The surface this antibody covers is a stretch of beta strand, with a helix on one side and loops on the other. It belongs to our target, a bacterial lipoprotein SmpA/OmlA domain-containing protein.

Here is the target sequence: MKRLLMALPLVFIVGCSGFATKTEGTKIKKESVLQIEPGTTTRQMIIDEFGEPSSVKTENGTEKMTYIFKEKKTPSYLGGLVENETRSKEETKTLEVTISDDVVRTFRFKSAEE

And here is the antibody Fv we start from: VH: QVQLVQSGAEVKKPGSSVKVSCKASGGTFSNYIIHWVRQAPGQGLEWMGGILLILDKIDYNQRFKGRVTITADESTSTAYMELSSLRSEDTAVYYCARSHDEEDGSGILAYWGQGTLVTVSS VL: DIVMTQTPLSLSVTPGQPASISCRSSQSRVNKYLYGFIHWYLQKPGQSPQLLIYFTSTRASGVPDRFSGSGSGTDFTLKISRVEAEDVGVYYCMQSLRLPPTFGQGTKLEIK

This is the structural model for those sequences.
């Protein structure tokens, strides 16, 4: 007797929890930030490592170059059919580099979550 | 408002350890460097080390030969400095200090705790 | 370690007169960048140190403009154009360019 189960392609989507992830900007690597040496690292070395900044503000020969990376995670269910925007979280990582005389004067790396 | 509140004064015997706490308020704790600086009676300031949680970076002054351990707890916004194998010359006021809001990771000690007197005596 | 040497170690000033404190770094291959990493603190009697000047010449918030900083290379100066009674205490310079950050020995300012 051939017991061929006529496979209904009945896919029960068991609710899968996860995150819908959306990013903006280039990820800022901690390893790269740790290599910044005030007084030694040049402006060009920053550009070579992090690329073009998200913004630049210049004031009396001092440059502040800002790099922004945003990552938004939204809880999702049922294979991504349902997203809970009210429980979404956005993390913004910011690297600010202050440059004077073509050399890094200081820098600041910070994170914020909404 | 940035405030750094330290644990109270302690009296310790030689050979023991002390752990000083520093609770920081104002801003996101992991974004700032918490430094530790000590001052022996009638003496100047000596940097001991610092921690920056966002980069997982801890630096120590090698003069302490590994006797200093710095930790932090982001959930309570509290940094800790533990000094082991205490000697009489470790009698000092121990300060925590926080980096500047806008300017940098360049080691500016912008805000200071009230200090914690640690007395090491037999 | 970069050694920071302050002179004088003690200073007695008539109120209303100027004061000047020098801070000099030991020899280092990186001293040309030091100007952006010199900071000054005041420790008033019985208090914690407080930030006075950072980046050689930038006054911290709330610091009166009678305080000024300058310097280049290995030599840095804190000036008080007109000393007031509230200025008494110990002044420390600090370099933060290289680990470990190091302080000068302090300069005690007193009123005559």

Every structure and every effect on binding that follows is computed, not measured. H: and L: mark the antibody's heavy and light chains, residues without a prefix are the target's, and numbering runs sequentially along each chain. We go through a ranked series of variants, comparing each with the parent, the best design up to that point.

## Step 1: Both CDR1 loops

We begin with H:N31E, L:Y35Q and L:G36L, and together they score far above the parent. H:Glu31 keeps the asparagine's contacts with Lys110 and Ser111, and its negative charge adds a salt bridge to Arg108, which H:Tyr32 now engages too. L:Leu36 reaches Ser100, where glycine had no side chain to offer, while L:Gln35 only grazes the target's Asp101. H:Gly105 loses a backbone hydrogen bond to Phe107. We cannot divide the credit, and all three changes go forward.

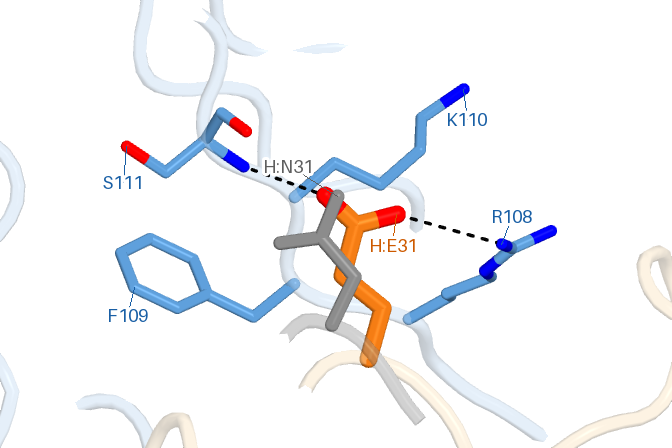
H:N31E beside Arg108, Lys110 and Ser111, with the old side chain gray, the new one orange and the target's residues blue. Only one of the repeated predictions is pictured each time, with dashes for its possible hydrogen bonds; the text counts only contacts that most of the models share.

## Step 2: Heavy 55 and 101

H:L55F with H:D101S ranks far lower. In the parent, H:Leu55 nestles among Lys30, Val33 and Leu34 of the helix and Phe109 of the strand, while the backbone of H:Asp101 hydrogen-bonds to Arg108. The variant cannot be placed reliably on the target, so we have no new contacts to inspect. Either change could be responsible, and we keep neither.

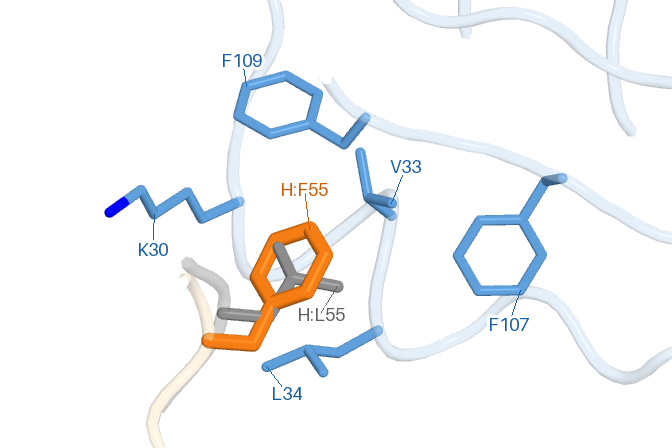
H:L55F among Lys30, Val33, Leu34 and Phe109.

## Step 3: Heavy 105 and light 58

H:G105S with L:T58N leaves predicted binding about the same. The glycine only brushed the target, whereas H:Ser105 hydrogen-bonds to Thr106 and the backbone of Phe107. Light position 58 makes no lasting contact either way. Perhaps the new bonds merely repay the cost of displacing water. The parent stays.

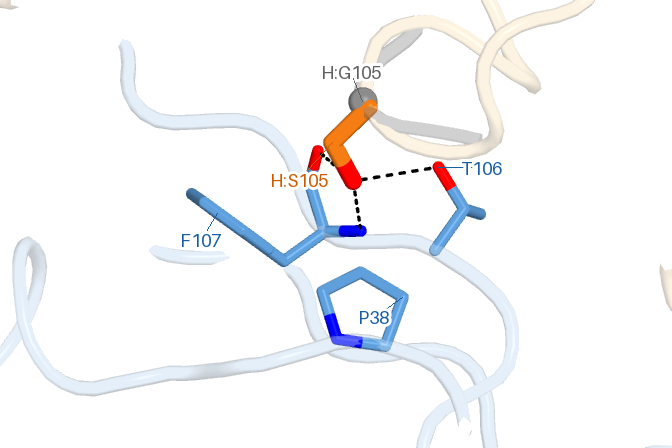
H:G105S near Pro38, Thr106 and Phe107.

## Step 4: CDR-H2 and CDR-L1

With H:L55D, H:D56G and L:N31S, predicted binding is far weaker, and we drop the set. No trustworthy complex emerges. A charge in the largely hydrophobic seat of H:Leu55 is a plausible cause, but we have also replaced H:Asp56, which skimmed Lys30, and L:Asn31, which hydrogen-bonded to the backbone of Gly39.

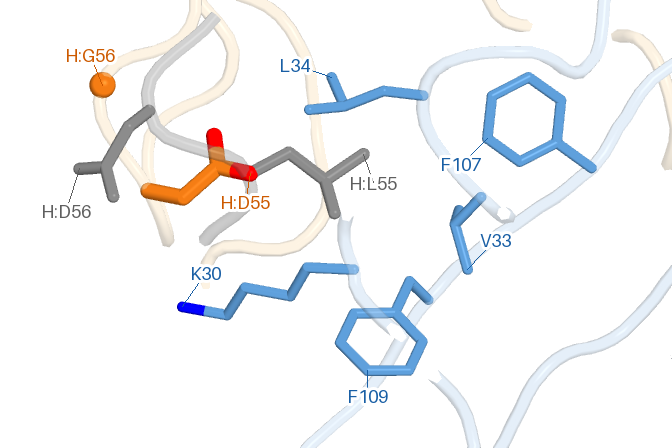
H:L55D and H:D56G, laid onto the parent's pose beside Lys30, Val33, Leu34 and Phe109.

## Step 5: Three loops

Next come H:I54V, H:D104E and L:Y33S, which score level with the parent. The smaller H:Val54 keeps Phe109 but lets go of Lys110 and Ser111. The longer H:Glu104 adds a salt bridge to Arg108, and L:Ser33 trades the tyrosine's contact with Val103 for a hydrogen bond to the Gly39 backbone. Gains and losses may cancel, and none of the three is kept.

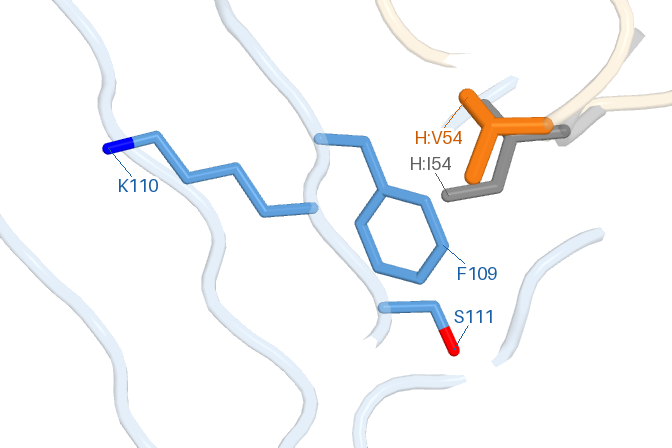
H:I54V next to Phe109, Lys110 and Ser111.

## Step 6: Light 55

On its own, L:F55Y is predicted to be harmless, though no help. Both rings lie against Arg105, and the added hydroxyl finds no partner on the target. We stay with phenylalanine.

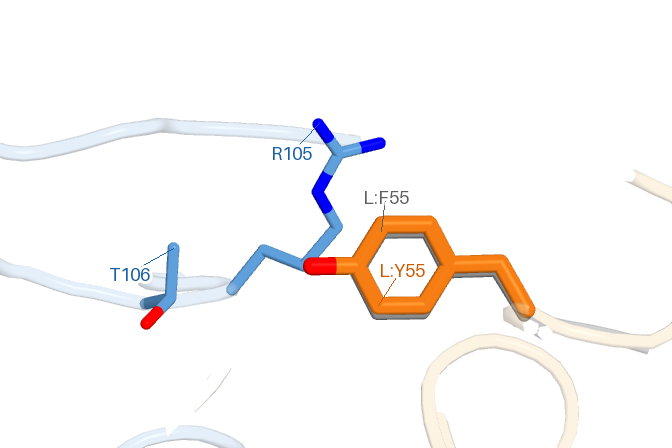
L:F55Y beside Arg105 and Thr106.

## Step 7: Heavy 101

Another single change, H:D101W, scores far below the parent and is discarded. The aspartate bonded to Arg108 through its backbone, so you might expect its side chain to be expendable. Yet with tryptophan, no convincing binding mode is found. The ring may be too bulky, or the aspartate may help shape CDR-H3.

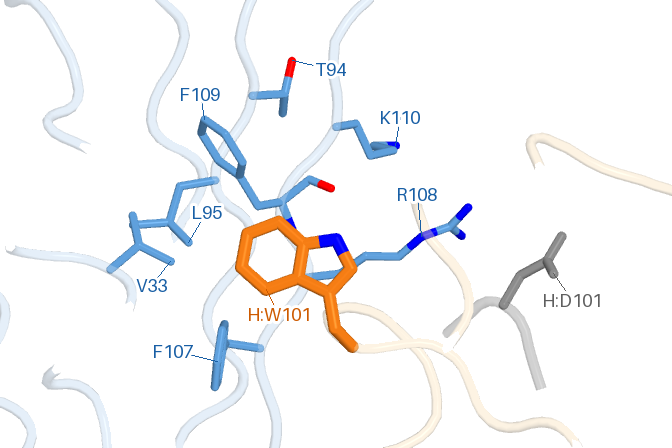
H:D101W, laid onto the parent's pose near Phe107, Arg108 and Phe109.

## Step 8: Along CDR-H3

H:D101F, H:E102D and H:D104P together rank far lower, so the parent stands. The variant's placement is too uncertain to read contacts from. H:Glu102 had hardly touched Thr106, which makes the other changes likelier causes. Phenylalanine echoes the tryptophan we just saw, and proline constrains the backbone where H:Asp104 hydrogen-bonded to Thr106.

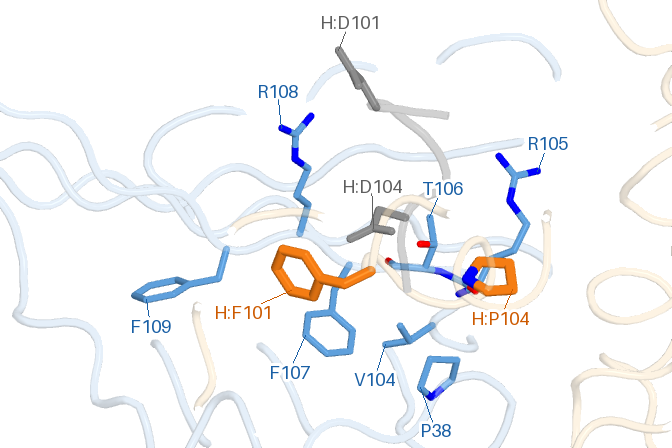
H:D104P and H:D101F, laid onto the parent's pose along Thr106, Phe107 and Arg108.

## Step 9: Light 31

L:N31D ranks alongside the parent and is not adopted. The asparagine's hydrogen bond to the Gly39 backbone disappears, and the aspartate makes no stable contact in its place. That bond appears to be worth little.

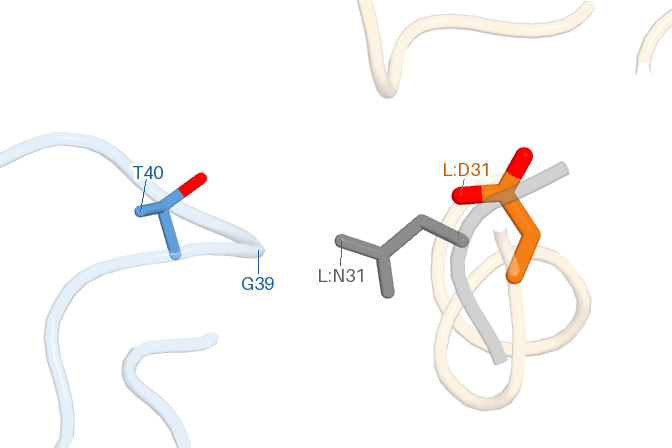
L:N31D near Gly39 and Thr40.

## Step 10: Heavy 105 and light 31

Pairing H:G105S with L:N31H makes no real difference to predicted binding. Serine again bonds to Thr106 and Phe107, and histidine, like aspartate, gives up Gly39. Both positions seem to have some latitude, and we leave them as they were.

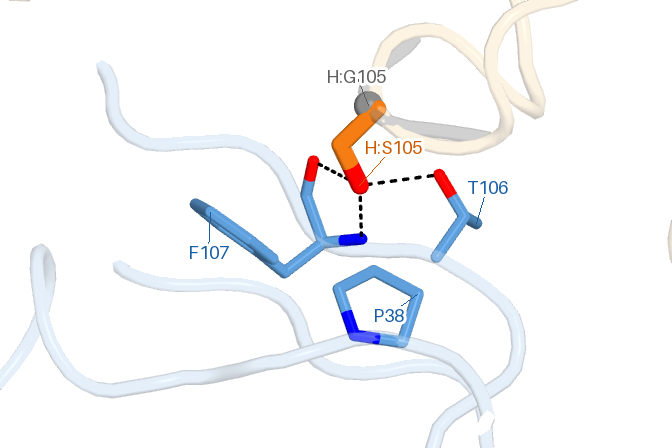
H:G105S with Pro38, Thr106 and Phe107.

## Step 11: Light 35

L:Q35Y, a return to the starting residue, scores above the parent and goes forward. Where glutamine scarcely reached the target's Asp101, tyrosine hydrogen-bonds to it, and L:Tyr33 now rests against that aspartate too. Here we can credit one change. Notice that this tyrosine had no steady contact at the start, so its value may depend on its surroundings, perhaps on the neighbouring L:Leu36.

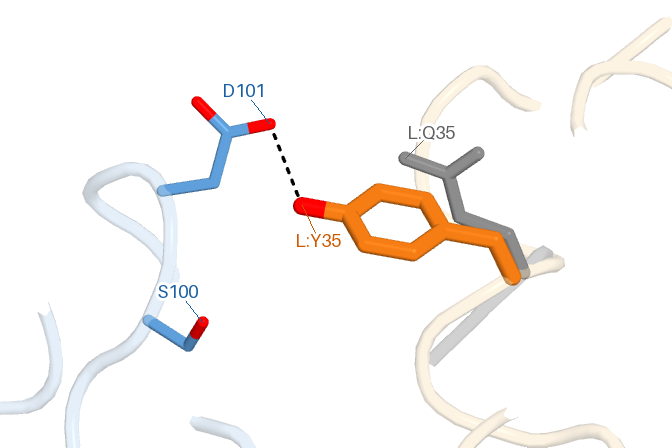
L:Q35Y beside the target's Ser100 and Asp101.

## Step 12: Heavy 101 and 105

H:D101M with H:G105S is predicted to be very harmful and is set aside. The contacts do little to explain it. H:Met101 keeps the backbone bond to Arg108, while H:Ser105 exchanges the glycine's bond to Thr106 for one to Phe107. Since that serine was tolerated in the earlier parent, suspicion falls on replacing H:Asp101.

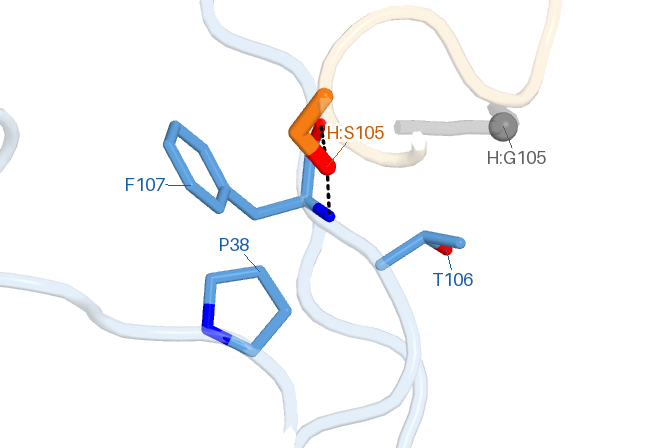
H:G105S near Pro38, Thr106 and Phe107, with the parent laid onto the new pose.

## Step 13: Both CDR2 loops

The combination of H:L55E, H:D56H and L:F55D ranks far lower, and we keep the parent. Without a dependable model of the complex, we can only consider what is removed: the leucine against the helix, the salt bridge from H:Asp56 to Lys30, and the ring against Arg105. Any of these losses could matter.

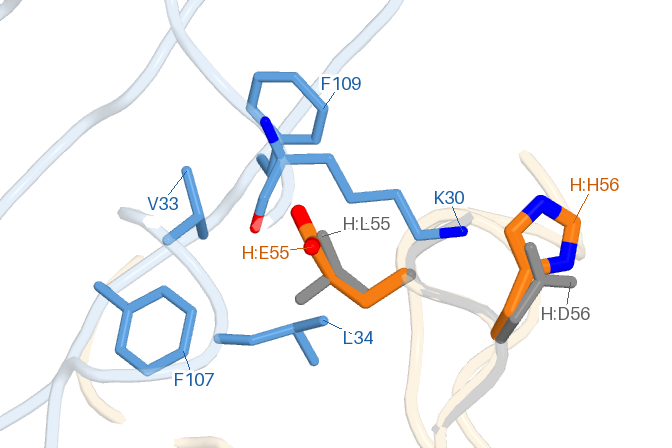
H:L55E and H:D56H, laid onto the parent's pose by Lys30, Val33, Leu34 and Phe109.

## Step 14: Heavy 31 and light 36

Predicted binding is weaker with H:E31Q and L:L36Y, so neither is retained. The neutral H:Gln31 still meets Lys110 and Ser111 but loses the salt bridge to Arg108. L:Tyr36 keeps the leucine's contacts and adds a hydrogen bond to the target's Asp101, while L:Tyr33 loses touch with that residue. The missing charge is a tempting explanation, but the two changes are not separated.

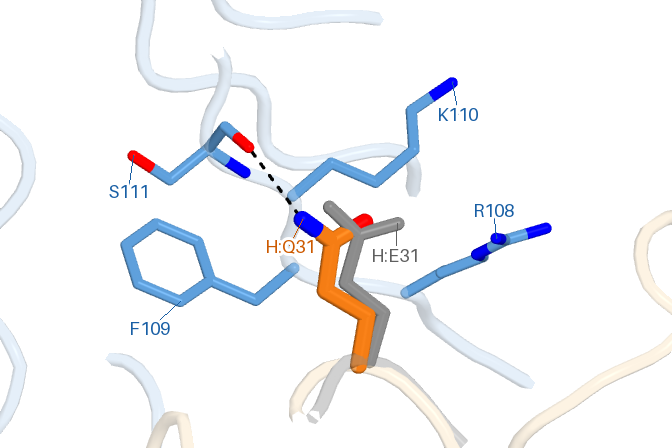
H:E31Q beside Arg108, Lys110 and Ser111.

## Step 15: Heavy 32 and 104

H:Y32F with H:D104V is predicted to be helpful, and both are carried forward. The pair gives up a hydrogen bond and a salt bridge to Arg108, yet both new side chains still lie against it, and the backbone bond from position 104 to Thr106 survives. With H:Glu31 already pairing with this arginine, further polar partners may cost more to strip of water than they return.

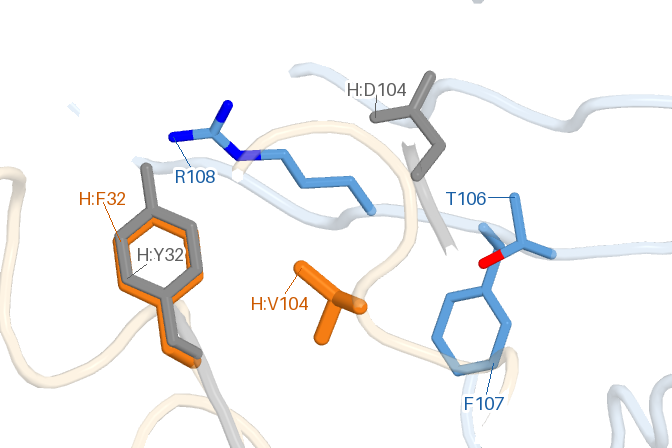
H:D104V and H:Y32F around Thr106, Phe107 and Arg108, with the parent laid onto the new pose.

## What the target asks for

That last variant is our best overall, and it ranks far higher than the start. It carries H:N31E, H:Y32F, H:D104V and L:G36L, and its interface is predicted with confidence.

Here is its sequence: VH: QVQLVQSGAEVKKPGSSVKVSCKASGGTFSEFIIHWVRQAPGQGLEWMGGILLILDKIDYNQRFKGRVTITADESTSTAYMELSSLRSEDTAVYYCARSHDEEVGSGILAYWGQGTLVTVSS VL: DIVMTQTPLSLSVTPGQPASISCRSSQSRVNKYLYLFIHWYLQKPGQSPQLLIYFTSTRASGVPDRFSGSGSGTDFTLKISRVEAEDVGVYYCMQSLRLPPTFGQGTKLEIK

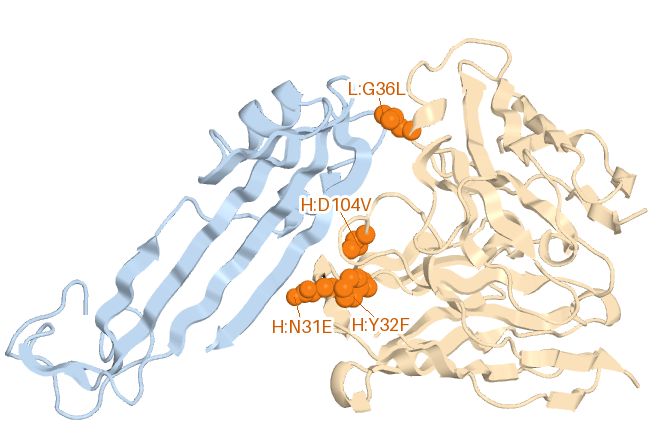
The whole final complex, with the target pale blue, the antibody pale orange and the side chains that differ from the start as orange spheres.

Around Arg108, the predictions favor an acidic partner, H:Glu31, with nonpolar neighbours at heavy positions 32 and 104, while the CDR-H3 backbone hydrogen-bonds along the strand. At the helix they favor the hydrophobic H:Leu55, with H:Asp56 facing Lys30. On the light chain they favor L:Tyr35 bonding to the target's Asp101, with L:Leu36 and an aromatic ring at position 55 against Arg105. Most of these preferences come from grouped changes, so hold them loosely.

The predictions argue against replacing H:Asp101 or H:Leu55, since every variant that does so ranks far lower, although the leucine is never changed alone. They also give little reason to chase hydrogen bonds for their own sake: adding them at heavy position 105, or losing one at light position 31, leaves predicted binding about where it was.